# Mutating an antibody Fv against a HIT domain-containing protein

The target was a HIT domain-containing protein from Bacillales: MSNCPFCHPHLDPSQRIIAENDTCYFLMHDREQDVLVGSGVIVPKQHRATTFELTPTEWSDTYTLLHDAKSFLEETYGPDGYTLGWNVGTASNQTVPHAHLHIIPRYADGPHAGKGLRHWLKRPE

The starting Fv, numbered sequentially along its heavy (H:) and light (L:) chains, was: VH: EVQLEESGPELVKPGASVKISCKASGYTRIRYQINWLRQKPGQGLEWIGWVENKDSHYNEKFKDKATLTADTSSSIVYMHLSSLTSDDNAVYFCTRDEIGIYKNYWGEGTLLTVSS VL: DILMTQTPLSLPVSLGDQASISCRSSQSLLDSGGTSYLEWYLQKPGQSPTLLIYKASNRASGVPDRFSGSGSGTDFTLKISRVEAEDLGVYYCFQSEQYPLTFGAGTKLEVK

Backbone model:
Amino acid sequence: MSNCPFCHPHLDPSQRIIAENDTCYFLMHDREQDVLVGSGVIVPKQHRATTFELTPTEWSDTYTLLHDAKSFLEETYGPDGYTLGWNVGTASNQTVPHAHLHIIPRYADGPHAGKGLRHWLKRPE
Amino acid sequence: EVQLEESGPELVKPGASVKISCKASGYTRIRYQINWLRQKPGQGLEWIGWVENKDSHYNEKFKDKATLTADTSSSIVYMHLSSLTSDDNAVYFCTRDEIGIYKNYWGEGTLLTVSS
Amino acid sequence: DILMTQTPLSLPVSLGDQASISCRSSQSLLDSGGTSYLEWYLQKPGQSPTLLIYKASNRASGVPDRFSGSGSGTDFTLKISRVEAEDLGVYYCFQSEQYPLTFGAGTKLEVK
């Protein structure tokens, strides 16, 4: 049994499969909803360590599923924008060695509105 | 607003089977799991399993007793209980929750009575 | 399976009293992110259960603020600051950390 949380998402009662296609899942975990409302990930069903290992089909399916995820999130949460990103490698704090595209809805009245990835990466501390 | 309506009470003979339904009104855009639970008279709650479209997960205790199916075109979920005995006397509930908002919706319960 | 042990099984109170109900799990309900997957439900006689608390300490929508949940890992508490008649019934703790999903045996809150 793999201890990878993205290989078998249906075995975790708190991990929800929101949408899927042939090679990818769009997942949302209950844990993340307290702070990052509507946040989730798109992952390949096959275990790929990083985004650079995705096949062309998995990459194409990631693209398609991202649009489905956007439609779902717009209808459900009404976000004002999105932060999208891959963390690859330990320097980027990839703590799960299974490729995952973060999809983080952003809200105009939310904490840290107006502060994007470069803001946080440029902070002295 | 989501509402869960269960089929009415059932009185059946030992050895029979029964099919209990749970209809979700207010169709939702998100995938969601309908869970089934059992409460025997004067006792606590037991989780039977869930169904979501064509996916399901069962408590091993109930895998040979219950079969969960969904008809997504009608928003109805079914639980089929087989080889009934008086040990199956209980109220059966369907439930769901909504990720991110965390509202919990319950059916009214279906009373099953198995008598000779 | 995670065994959920509630104490007490019966809790007689006078209306207006504080009430405290304990739930202990046989295994930690913490995930790697520090969330405890513990819920509290109230079942009034002849009714379906209703959700009071999720993730150990968050009140569900519409639940009065006299209800509070606390605890982490394996030890959890539900407190009712001033018991009202509508609070009487059986309280269940429930874990959703791992399958099979399991309930405590229940605590009956009743007027003494």

All structures and binding outcomes here were predicted by computation, not measured.

## Mutant 1

L:Y37->R was predicted to leave the binder far less able to bind. The tyrosine had rested against target S14, and the mutant had no reliable pose. In this setting, a flexible cation apparently could not replace the ring.

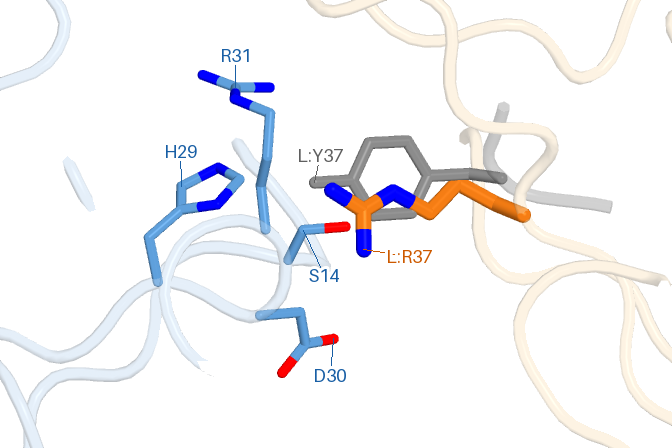
L:Y37->R is shown with the old side chain gray, the new one orange, and target S14, H29, D30 and R31 blue. Only one of the repeated predictions is pictured each time, with dashes for its possible hydrogen bonds; the text goes by what most predictions agree on, which may be fewer bonds.

## Mutant 2

The modelled interaction of H:I30->M/L:D31->Q/L:T35->W/L:N58->K lost much strength against the baseline, still the starting design. L:D31 and L:T35 had both lain against target R31, the aspartate forming a salt bridge. Removing that charge while adding bulk nearby may have hurt, but no dependable structure emerged to check this.

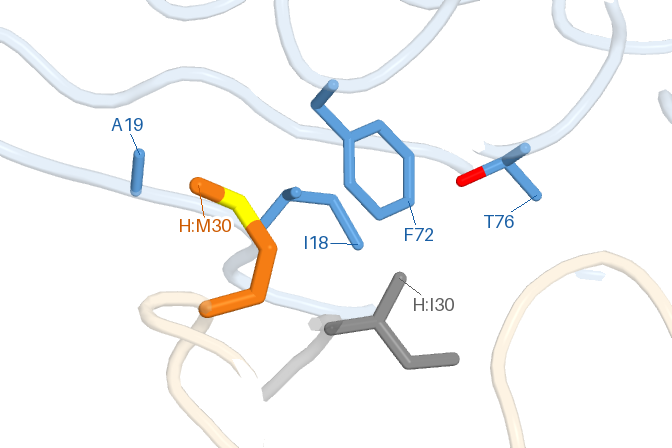
H:I30->M is shown with target I18, A19, F72 and T76.

## Mutant 3

L:Y37->I/L:S96->G/L:E97->Q/L:Y99->R was computed to engage the target far less strongly than the baseline. L:Y99 had covered target L11 and P13, while L:Y37 met S14. Aromatic rings suit leucine and proline surfaces, so their loss plausibly contributed, though no mutation was isolated.

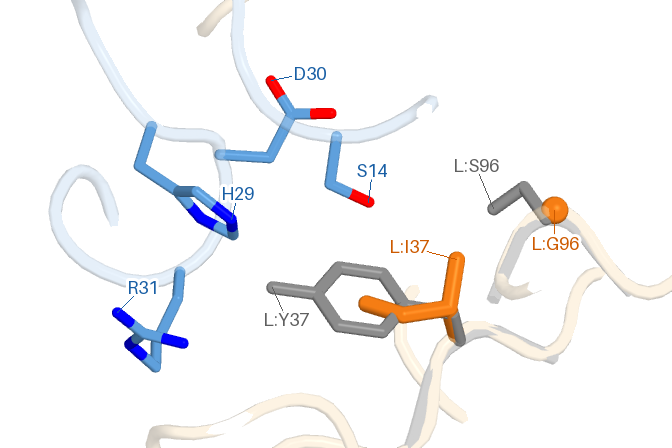
L:Y37->I/L:S96->G is overlaid on the earlier pose with target S14, H29, D30 and R31.

## Mutant 4

For H:Y102->R, the predicted consequence was a gain in binding, making this the baseline. The tyrosine had made no lasting contact, whereas the arginine grazed target D30. Attraction to that acid may have helped, although so light a contact explained little.

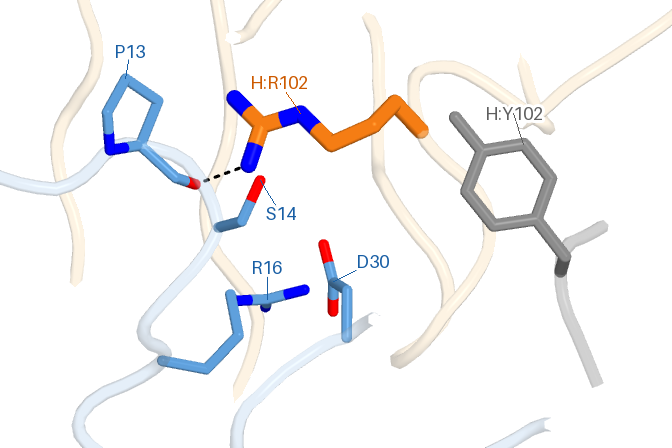
H:Y102->R is shown in the new pose with target P13, S14, R16 and D30.

## Mutant 5

With H:E98->D/H:R102->K/L:D31->E, the binder was expected to bind more readily, and all three were carried forward. Where arginine had only grazed target D30, H:K102 formed a salt bridge, also meeting P13 and hydrogen-bonding to S14. Both exchanged acids kept their contacts, and H:R31 reached target F72. The lysine offered a plausible explanation but was not tested alone.

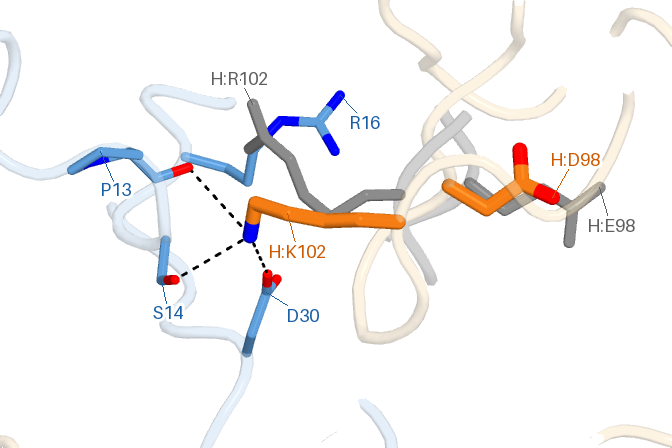
H:R102->K/H:E98->D is shown with target P13, S14, R16 and D30.

## Mutant 6

H:D55->T/L:E31->D was predicted to leave the binder better able to bind and became the baseline. Neither H:D55 nor H:T55 held a steady contact. The restored L:D31 kept the salt bridge to target R31, against which L:T35 settled again. H:D55 had been near target E20 in the starting design, so reduced repulsion was possible, but the contacts left the cause open.

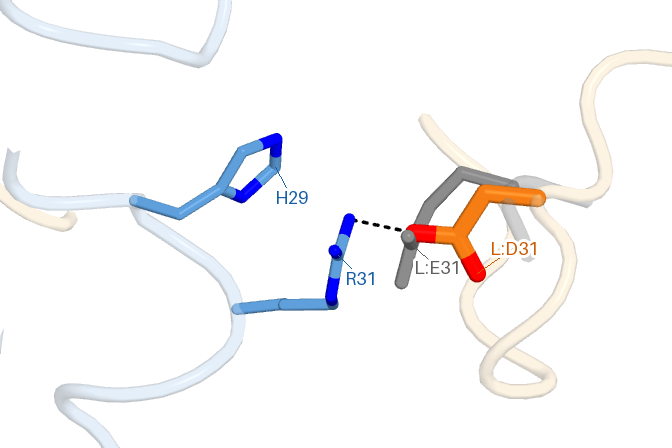
L:E31->D is shown with target H29 and R31.

## Mutant 7

The computed interaction of H:R31->Y/H:H57->F/H:K102->Y/L:S96->N lost strength against the baseline. The pose moved, and new contacts included H:F57 against target H10 and L11. However, H:K102's salt bridge to D30 disappeared, as did H:R31's hydrogen bond to the I18 backbone and its contact with F72. The added aromatic packing apparently did not cover the losses.

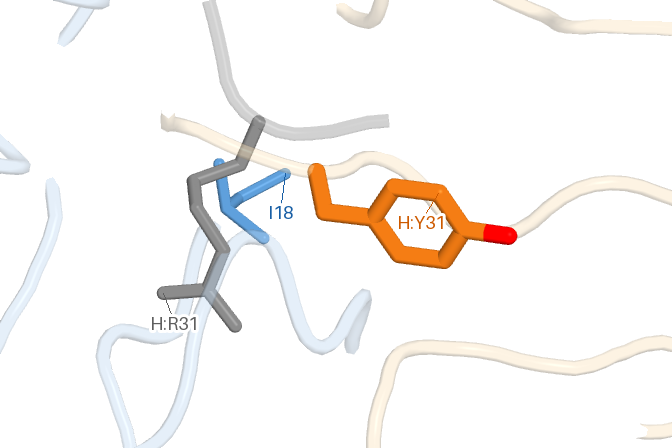
H:R31->Y is shown in the new pose with target I18.

## Mutant 8

H:R29->S/H:R31->Y/L:Q98->N/L:Y99->S was modelled as engaging the target far less strongly, with no trustworthy pose. H:R29 had held target E75 and T76, H:R31 had met I18 and F72, and L:Y99 had covered L11 and P13. The small serines probably gave up packing at two separate patches.

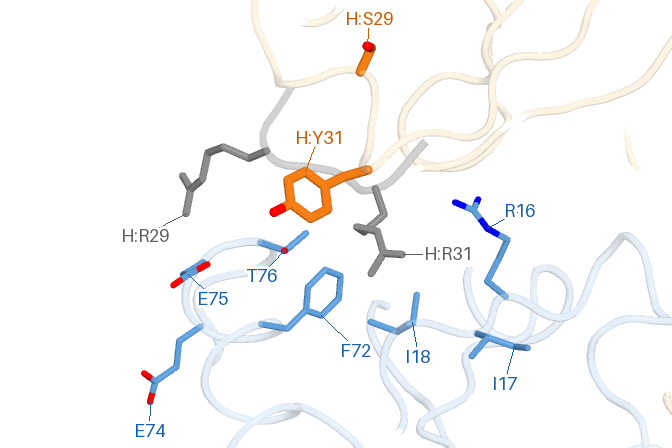
H:R31->Y/H:R29->S is overlaid on the earlier pose, with target residues including I18, F72, E75 and T76.

## Mutant 9

For H:K102->R, the predicted result was a loss of binding. Arginine preserved the salt bridge to target D30 but came close to the positive R16, and L:Y37 lost contact with target H29. In this setting, lysine seemed to reach the acid with less repulsion.

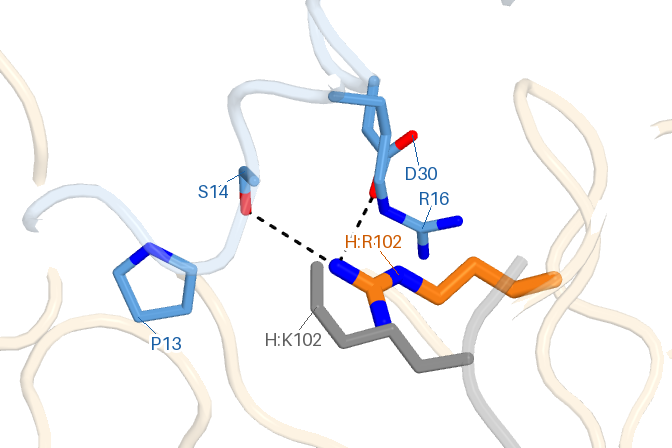
H:K102->R is shown in the new pose with target P13, S14, R16 and D30.

## Mutant 10

Carrying H:R29->H/L:D31->Y/L:K55->E/L:Y99->R, the binder was expected to bind far less readily and could not be placed reliably. L:D31 and L:K55 had formed salt bridges with target R31 and D34, respectively. One charge was removed and the other reversed, while the residues against E75, L11 and P13 also changed. Any of these could have mattered.

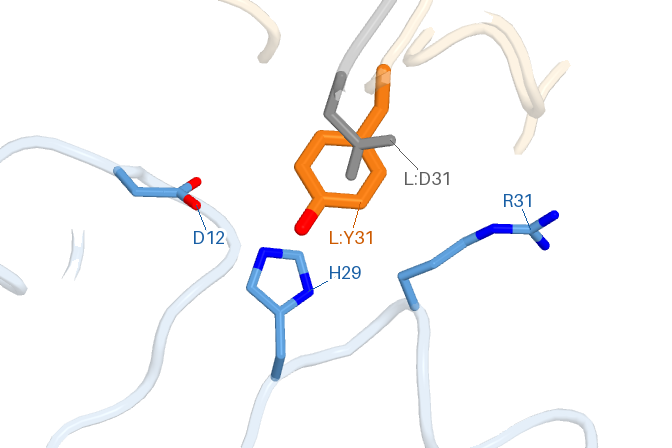
L:D31->Y is shown with target D12, H29 and R31.

## Mutant 11

H:Q33->W/L:N58->H/L:S96->W/L:Y99->D was predicted to leave the binder far less able to bind. H:Q33 had lain against target R16, and L:S96 had skimmed P13 and S14. Tryptophans might have crowded these sites, and aspartate was a poor chemical match for L11 and P13, but no firm pose confirmed either idea.

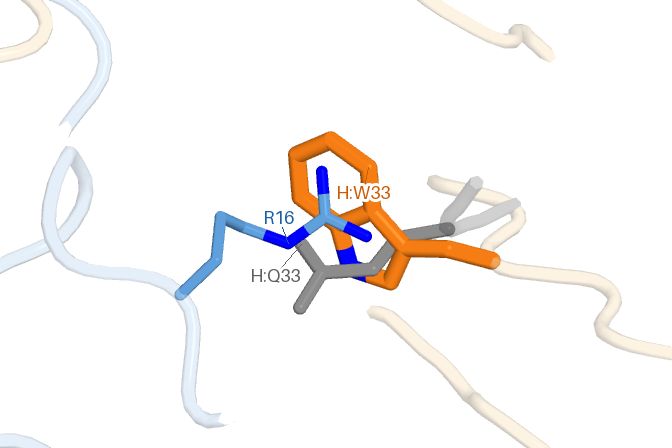
H:Q33->W is overlaid on the earlier pose with target R16.

## Mutant 12

The modelled interaction of L:Y54->S/L:K55->L/L:S96->L weakened greatly against the baseline. L:K55 had paired with target D34 and hydrogen-bonded to the D30 backbone, neither of which a leucine side chain can do. The other two positions had made only marginal contacts, leaving the lysine's loss the likeliest, though unproven, cause.

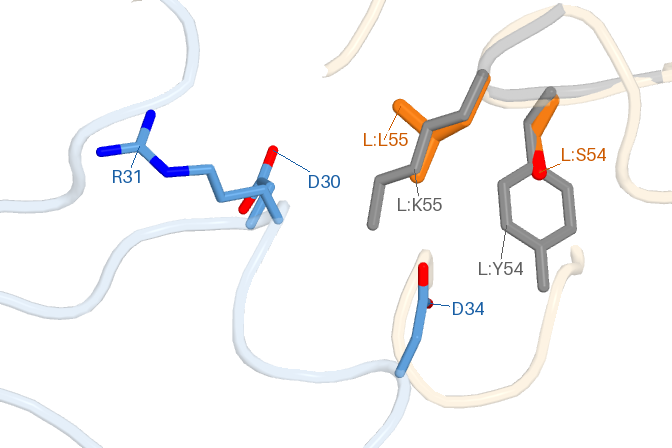
L:K55->L/L:Y54->S is overlaid on the earlier pose with target D30, R31 and D34.

## Mutant 13

H:D98->Y/L:E97->D was computed to engage the target far less strongly, without a settled pose. H:D98 had only brushed target R16, and L:E97 had brushed P13. Losing an acid near R16 may have mattered, but these contacts did not explain so large a drop.

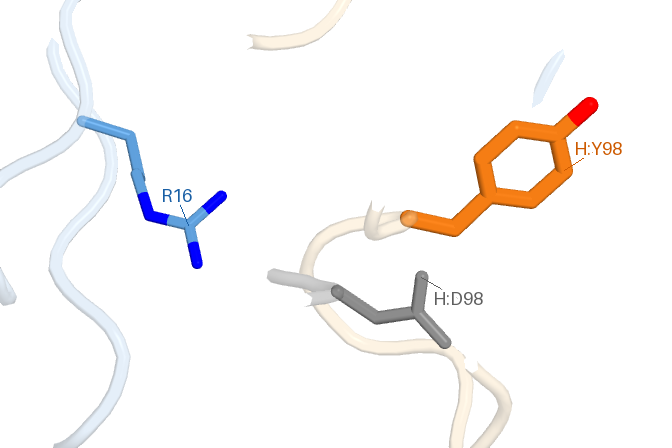
H:D98->Y is shown with target R16.

## Mutant 14

For H:Y32->S, the predicted effect on binding was a loss. Both side chains scarcely reached target R16, so the effect seemed indirect. H:R29 lost its backbone hydrogen bond to T76, H:R31 left F72, and L:Y37 left target H29. New light-chain bonds to target D30 and R31 apparently did not compensate.

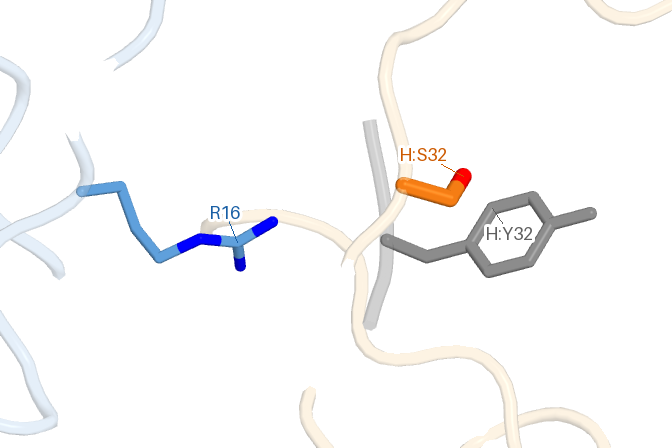
H:Y32->S is shown with target R16.

## Mutant 15

With H:T28->S/H:I101->L/H:K102->R/L:Y37->R, the binder was expected to bind more readily and replaced mutant 6 as the baseline. In a shifted pose, L:R37 hydrogen-bonded to target S14 and, despite nearby R16, took over the D30 salt bridge, while H:R102 made no stable contact. H:I30 gained packing against I18, A19 and D68, as H:R29 and H:R31 lost contacts.

Each arginine mutation had been unfavorable alone on an earlier or the same baseline, suggesting that its value depended on the neighbors and the pose.

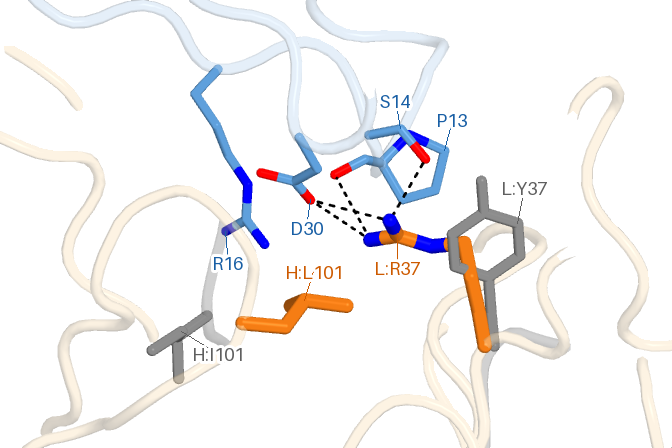
L:Y37->R/H:I101->L is shown in the new pose with target P13, S14, R16 and D30.

## Mutant 16

H:R31->I/H:Y32->S/H:E52->A/L:E97->L was predicted to leave the binder better able to bind and was kept. H:A52 retained contact with target I17 while removing an acid beside E20, plausibly easing repulsion. H:K54 gained a backbone hydrogen bond to E20 and a salt bridge to D22, and H:D98 bonded to Y77. H:S32, unfavorable alone earlier, kept the tyrosine's contact with I18 but not F72. No single mutation could be credited.

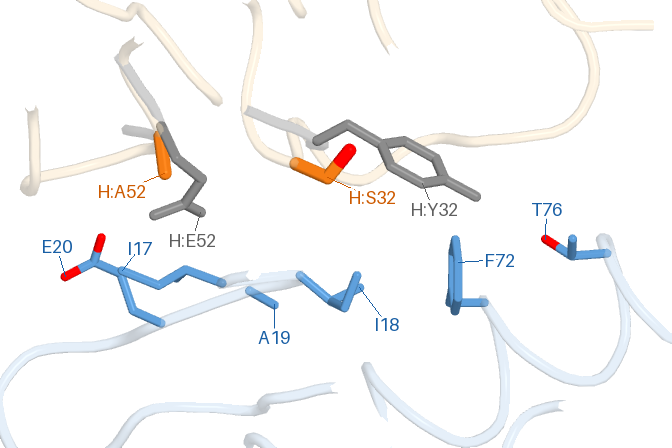
H:E52->A/H:Y32->S is shown with target residues including I17, I18, E20 and F72.

## What the target wanted

Mutant 16 was the best design, with predicted binding far better than at the start: VH: EVQLEESGPELVKPGASVKISCKASGYSRIISQINWLRQKPGQGLEWIGWVANKTSHYNEKFKDKATLTADTSSSIVYMHLSSLTSDDNAVYFCTRDDIGLRKNYWGEGTLLTVSS VL: DILMTQTPLSLPVSLGDQASISCRSSQSLLDSGGTSRLEWYLQKPGQSPTLLIYKASNRASGVPDRFSGSGSGTDFTLKISRVEAEDLGVYYCFQSLQYPLTFGAGTKLEVK

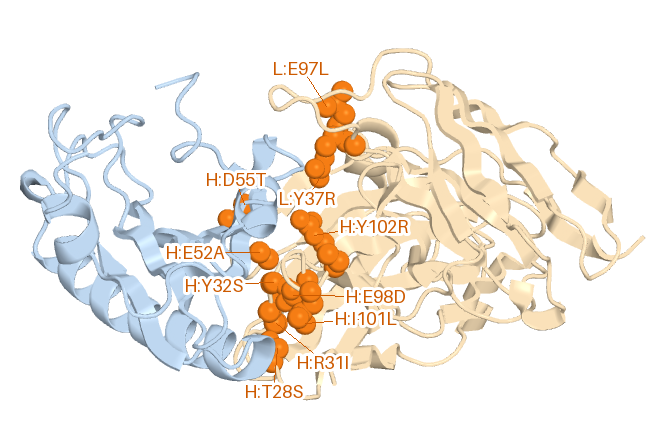
The final complex is shown with the target pale blue, the binder pale orange, and side chains differing from the start as orange spheres.

The predictions favored complementary charges. In the final model, H:R102 and L:K55 paired with target D30 and D34, L:R37 with D30, and H:K54 with D22. The acids H:D97 and L:D31 answered target R16 and R31, respectively.

They also favored aromatic or aliphatic packing: L:Y99 on target L11 and P13, H:W50 on H10 and I17, H:I30 on I18, A19 and F72, H:I99 around M28, and H:L101 on T76 and Y77. Near target E20, the preferred design had a small, neutral H:A52 and hydrogen bonds from H:N53, H:K54 and H:T55.

The predictions argued against acids near target E20, removing the charge of L:D31 or L:K55, and replacing L:Y99 with small or charged residues, although all this evidence came from combined mutations. Cations near target D30 needed particular care, since R16 lay close by and the same arginine fared differently in different surroundings.